The target is a dynein light chain from Mesangiospermae.

Target sequence: MEEKDRRLARRPPLRRTRSASAPAPAIDELHLAAIAAGLNIRPRSADMAPAMQEKAFRFARRIVDSAGDRRPSPTQIALALKKEFDSSYGLAWHCVVGKSFGSFLTHSPGGFVYFSLDGLSLLLFKTEVRPVAAK

Starting nanobody, numbered sequentially along the chain: QVQLQESGGGLVQPGGSLRLSCAASGFTLGRYNMRWYRQAPGEEREFVAFIFENDVLINYADSVKGRFTISRDNGKNTLYLQMNSLKPEDTAVYFCVAHHYNEPPSWGQGTQVTVSS

All structures and effects on binding described here are computed rather than measured.

## Trial 1: N33D/L57I

A colleague expects the nanobody's N33D/L57I variant to bind more poorly than the starting design, our first incumbent. Do you agree?

Result: No, predicted binding is comparable, and the incumbent stays. In CDR1, D33 keeps the hydrogen bond that N33 makes to target S66, despite the added charge. In CDR2, I57 rests against target P72 and Q76 as leucine does. Both mutations preserve size, which may explain the tolerance.

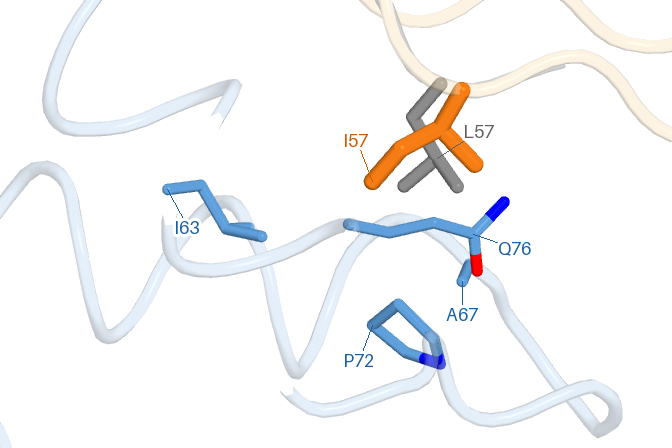
L57I is shown with target I63, A67, P72 and Q76, the old side chain in gray, the new in orange and the target residues in blue. These views use one predicted model apiece and draw its polar contacts as dashes; only those that persist from model to model count as bonds in the text.

## Trial 2: V56A

What would you expect V56A to do to binding, if anything?

Result: Probably weaken it greatly, by this prediction, so the incumbent stays. V56 in CDR2 lies against L79, A80 and K83 on a target helix, and the alanine variant cannot be placed reliably on the target. Losing two methyl groups may remove packing that this particular design depends on.

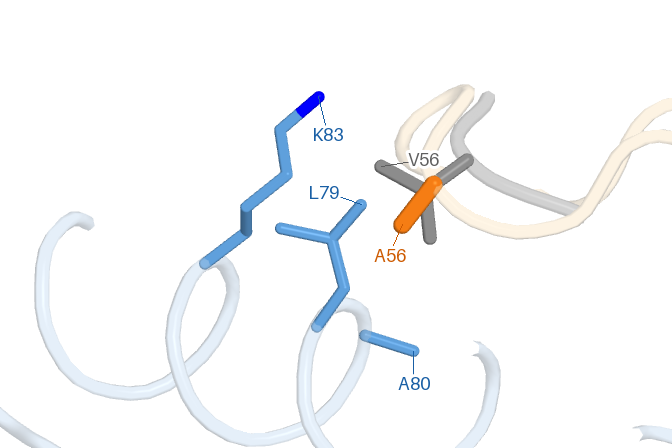
V56A is shown with target L79, A80 and K83.

## Trial 3: G30S/N102G

Is the G30S/N102G variant a stronger or weaker binder than the incumbent?

Result: Stronger, as modelled, and it becomes the incumbent. Neither position 30 in CDR1 nor position 102 in CDR3 touches the target consistently, before or after, so contacts do not explain the gain. Removing one glycine and adding another could alter the shapes these loops prefer, but neither mutation can be credited alone.

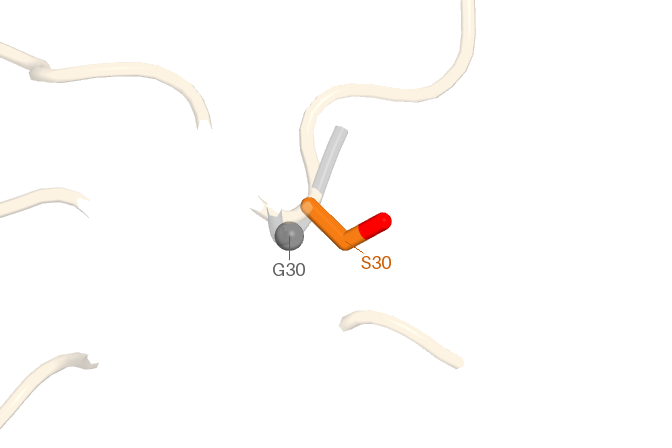
G30S is shown, with no target residue near enough to draw.

## Trial 4: R35L/L57S

For binding to the target, is R35L/L57S an upgrade or a downgrade?

Result: A large predicted downgrade, and it is dropped. In the incumbent, R35 of CDR1 hydrogen-bonds to the backbone of target S66, while L57 covers target P72 and Q76. The variant has no dependable bound arrangement. Leucine cannot supply that hydrogen bond and serine offers little nonpolar surface, so either mutation could be responsible.

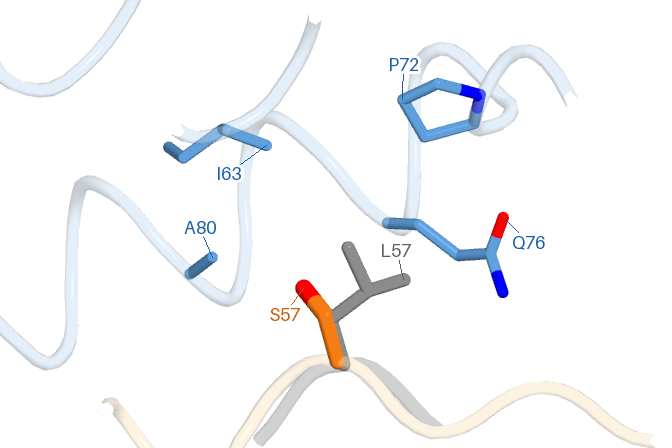
L57S is overlaid on the earlier design's pose, with target I63, P72, Q76 and A80.

## Trial 5: E53D

Is your colleague right to think that E53D binds more poorly than the incumbent?

Result: Yes, predicted binding is far weaker, and E53 stays. This CDR2 glutamate lies against target F59 and forms a salt bridge with target R62. With aspartate, the nanobody's placement becomes uncertain. The charge is unchanged but the side chain is one carbon shorter, suggesting that reach matters here.

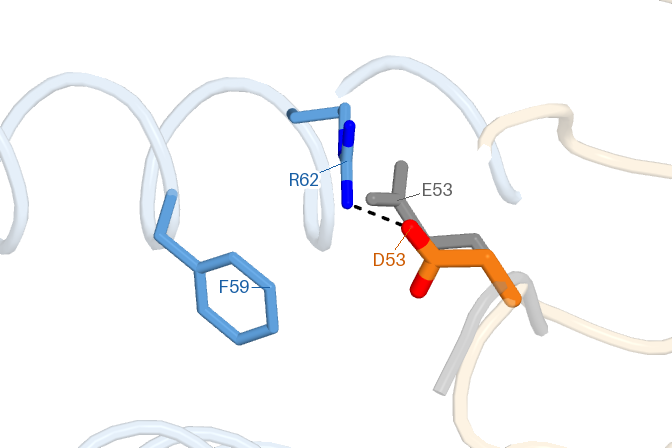
E53D is shown with target F59 and R62.

## Trial 6: F50L/N54S

How, if at all, would you expect F50L/N54S to change binding strength?

Result: It is predicted to weaken binding sharply, and is set aside. In the incumbent's CDR2, F50 sits against target S66 and A67, and N54 hydrogen-bonds to the backbone of target A80. No reliable complex emerges for the variant. Leucine lacks the broad ring and serine may fall short of the backbone, but their effects cannot be separated.

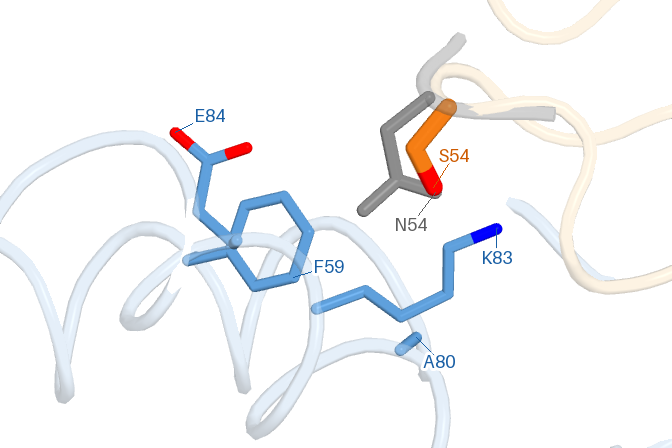
N54S is shown with target F59, A80, K83 and E84.

## Trial 7: H100R

Does H100R make a stronger or weaker binder than the incumbent?

Result: Stronger in the prediction, so H100R joins G30S/N102G in the incumbent. Neither histidine nor arginine at this CDR3 position holds a steady contact with the target. Elsewhere, binder E53 now packs against target R62, its salt-bridge partner. The benefit may be indirect, though the contacts do not show how it arises.

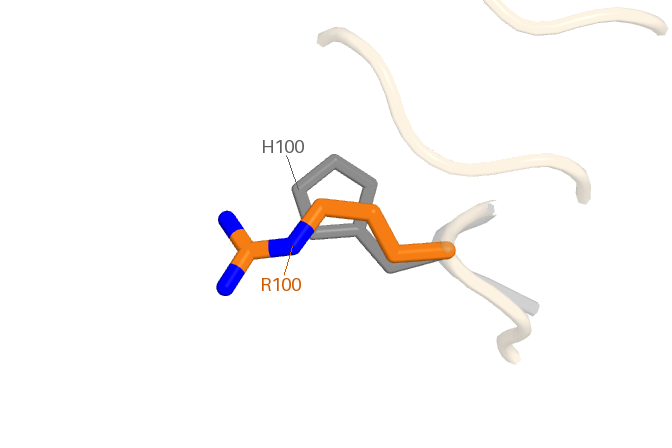
H100R is shown, with no target residue close enough to include.

## Trial 8: L57I

Is L57I on its own an upgrade or a downgrade for binding?

Result: Neither; it is a sideways move in predicted binding, and L57 stays. Leucine touches target P72 and Q76, whereas isoleucine here touches target Q76 and A80. Moving the side chain's branch seems to trade a loop contact for a helix contact of similar value.

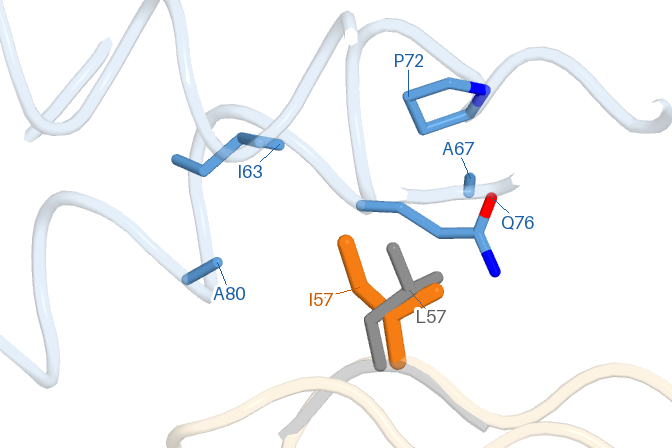
L57I is shown with target I63, A67, P72, Q76 and A80.

## Trial 9: V56A

Your colleague suspects that V56A, made on the present incumbent, weakens binding. Is that so?

Result: No, it is predicted to bind more strongly and becomes the incumbent. A56 still meets target L79 and A80 but no longer K83. Binder F52 gains packing with target A80, binder N54 a backbone hydrogen bond to target K83, and binder N59 a hydrogen bond to target Q76. Meanwhile, binder E53 and N54 lose their packing against target F59.

The smaller side chain may let CDR2 settle differently along the helix. The same mutation fares badly in trial 2, before G30S/H100R/N102G, so its effect appears to depend on the surrounding sequence.

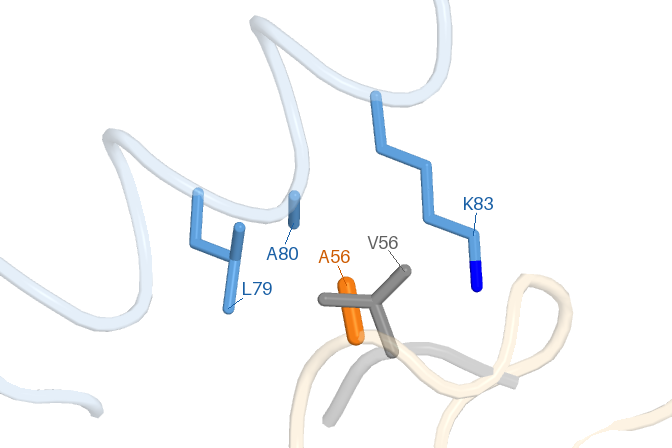
V56A is shown beside target L79, A80 and K83.

## Trial 10: N33R

What effect on binding, if any, do you expect from N33R?

Result: Much weaker computed binding, so N33 stays. Arginine leans against target S66 without the hydrogen bond that asparagine makes. Binder F52 also loses its contact with target A80, and binder N59 and Y101 lose hydrogen bonds to target Q76 and D65, respectively. Since aspartate is tolerated in trial 1, arginine's bulk or positive charge may be unsettling the interface.

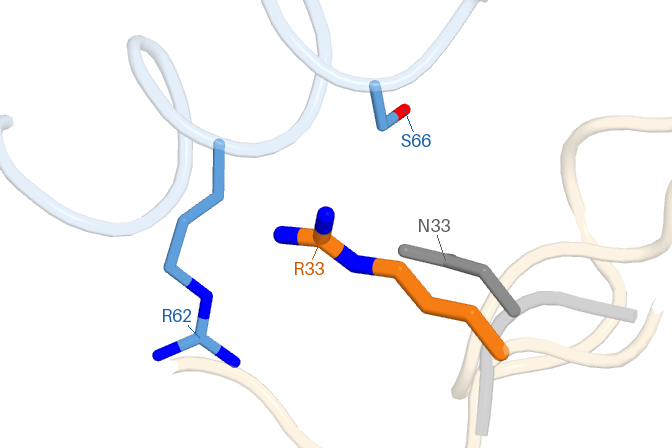
N33R is shown with target R62 and S66.

## Trial 11: R31T/D55A

Is R31T/D55A a stronger or weaker binder than the incumbent?

Result: Far weaker, as modelled, and it is not kept. R31 in CDR1 forms a salt bridge with target E84, although it also sits near the like charge of target R62. Threonine makes no lasting contact. Position 55 in CDR2 only grazes target K83 as either residue, and binder N59 loses its hydrogen bond to target Q76. The lost salt bridge plausibly outweighs any relief from repulsion, but D55A may contribute too.

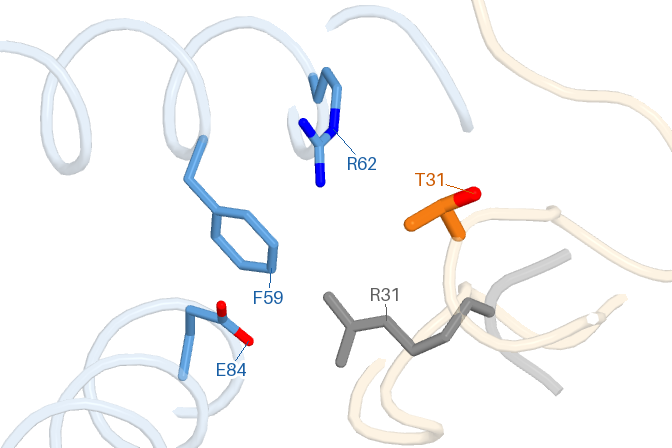
R31T is shown with target F59, R62 and E84.

## Trial 12: F52Q

Would you call F52Q an upgrade or a downgrade for binding?

Result: A steep downgrade in the prediction, so F52 stays. Its ring lies at the heart of the CDR2 interface, touching target F59, R62, I63, S66 and A80, all in helices. The glutamine variant finds no convincing position on the target. A flexible, polar amide is probably a poor substitute for an aromatic ring on this largely nonpolar patch.

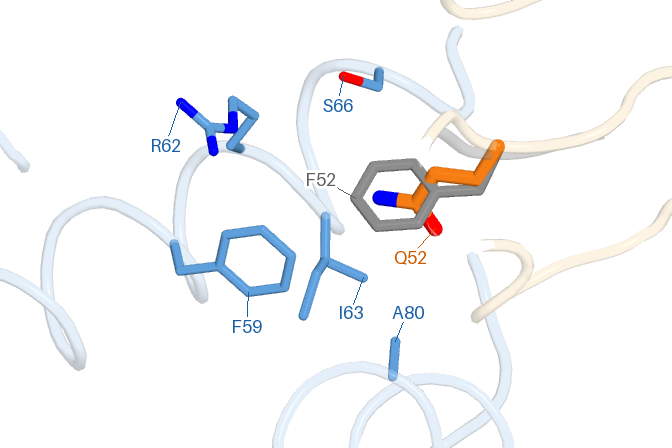
F52Q is overlaid on the earlier design's pose, with target F59, R62, I63, S66 and A80.

## Trial 13: R35M

A colleague thinks R35M binds more poorly than the incumbent. What is your opinion?

Result: The prediction agrees, by a wide margin, and R35 stays. Arginine donates a hydrogen bond to the backbone of target S66, and with methionine no trustworthy binding mode appears. Methionine is long and flexible but, like the leucine in trial 4, has neither a side-chain donor nor a charge, suggesting that length alone is insufficient.

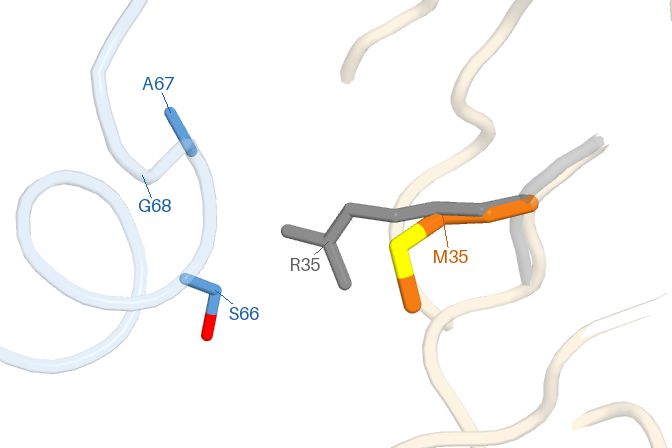
R35M is overlaid on the earlier design's pose, with target S66, A67 and G68.

## Trial 14: E53I

What, if anything, should E53I do to the strength of binding?

Result: It is predicted to weaken it severely, and is discarded. E53 both lies along target R62 and pairs with its charge, while the isoleucine variant cannot be positioned with confidence. Isoleucine can pack but cannot form a salt bridge. Together with E53D, this suggests that the position needs both negative charge and reach.

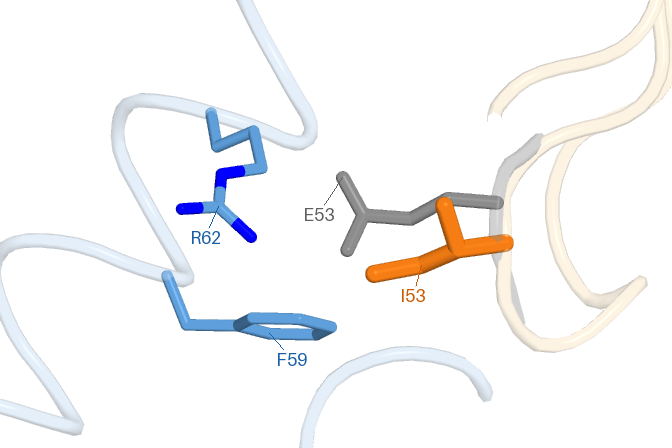
E53I is shown with target F59 and R62.

## Trial 15: A56F

Compared with the incumbent, is A56F a stronger or weaker binder?

Result: Neither; predicted binding is about on par, and A56 stays. Alanine contacts target L79 and A80, whereas phenylalanine contacts target A80 and K83. Binder E53 and N54 regain packing against target F59, while N54 loses its backbone hydrogen bond to target K83. The site seems to accommodate a large ring, with gains and losses roughly cancelling.

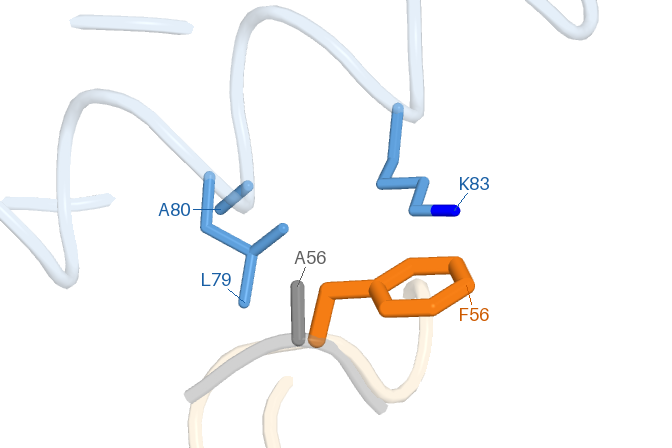
A56F is shown with target L79, A80 and K83.

## What the predictions favor

The best design overall carries G30S/V56A/H100R/N102G. It is predicted to bind far better than the starting nanobody, with a confidently modelled interface.

Final sequence: QVQLQESGGGLVQPGGSLRLSCAASGFTLSRYNMRWYRQAPGEEREFVAFIFENDALINYADSVKGRFTISRDNGKNTLYLQMNSLKPEDTAVYFCVAHRYGEPPSWGQGTQVTVSS

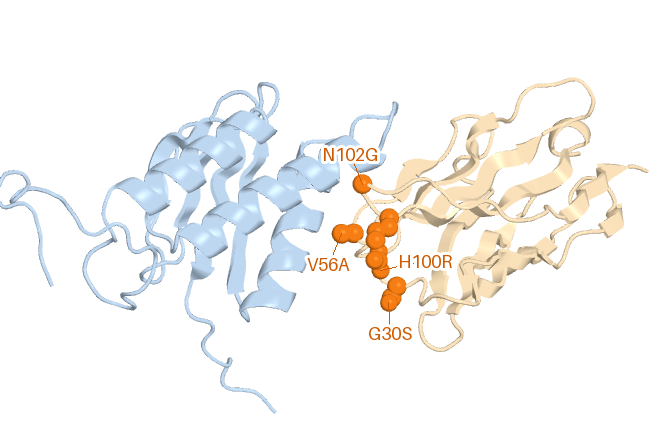
The whole final complex is shown with the target in pale blue, the binder in pale orange and the side chains that differ from the start as orange spheres.

The predictions favor a binder that lays CDR2 across the target's helices, with an aromatic ring at 52 against target F59, I63 and A80, and a glutamate at 53 reaching target R62. In CDR1, they favor a short polar residue at 33 and arginine at 35, both hydrogen-bonded to target S66. Binder R31, F50, N54 and D55 are worth retaining, though the evidence comes only from paired mutations. Binder N59 and Y101 add hydrogen bonds to target Q76 and D65 but are never varied.

Binder positions 56 and 57 allow some choice among nonpolar side chains: leucine or isoleucine at 57, and alanine or phenylalanine at 56 with G30S/H100R/N102G present. Those loop mutations make no steady target contact yet belong to the favored background. The predictions argue against shortening or neutralizing E53, putting a polar amide at 52, placing arginine at 33, or making 35 nonpolar.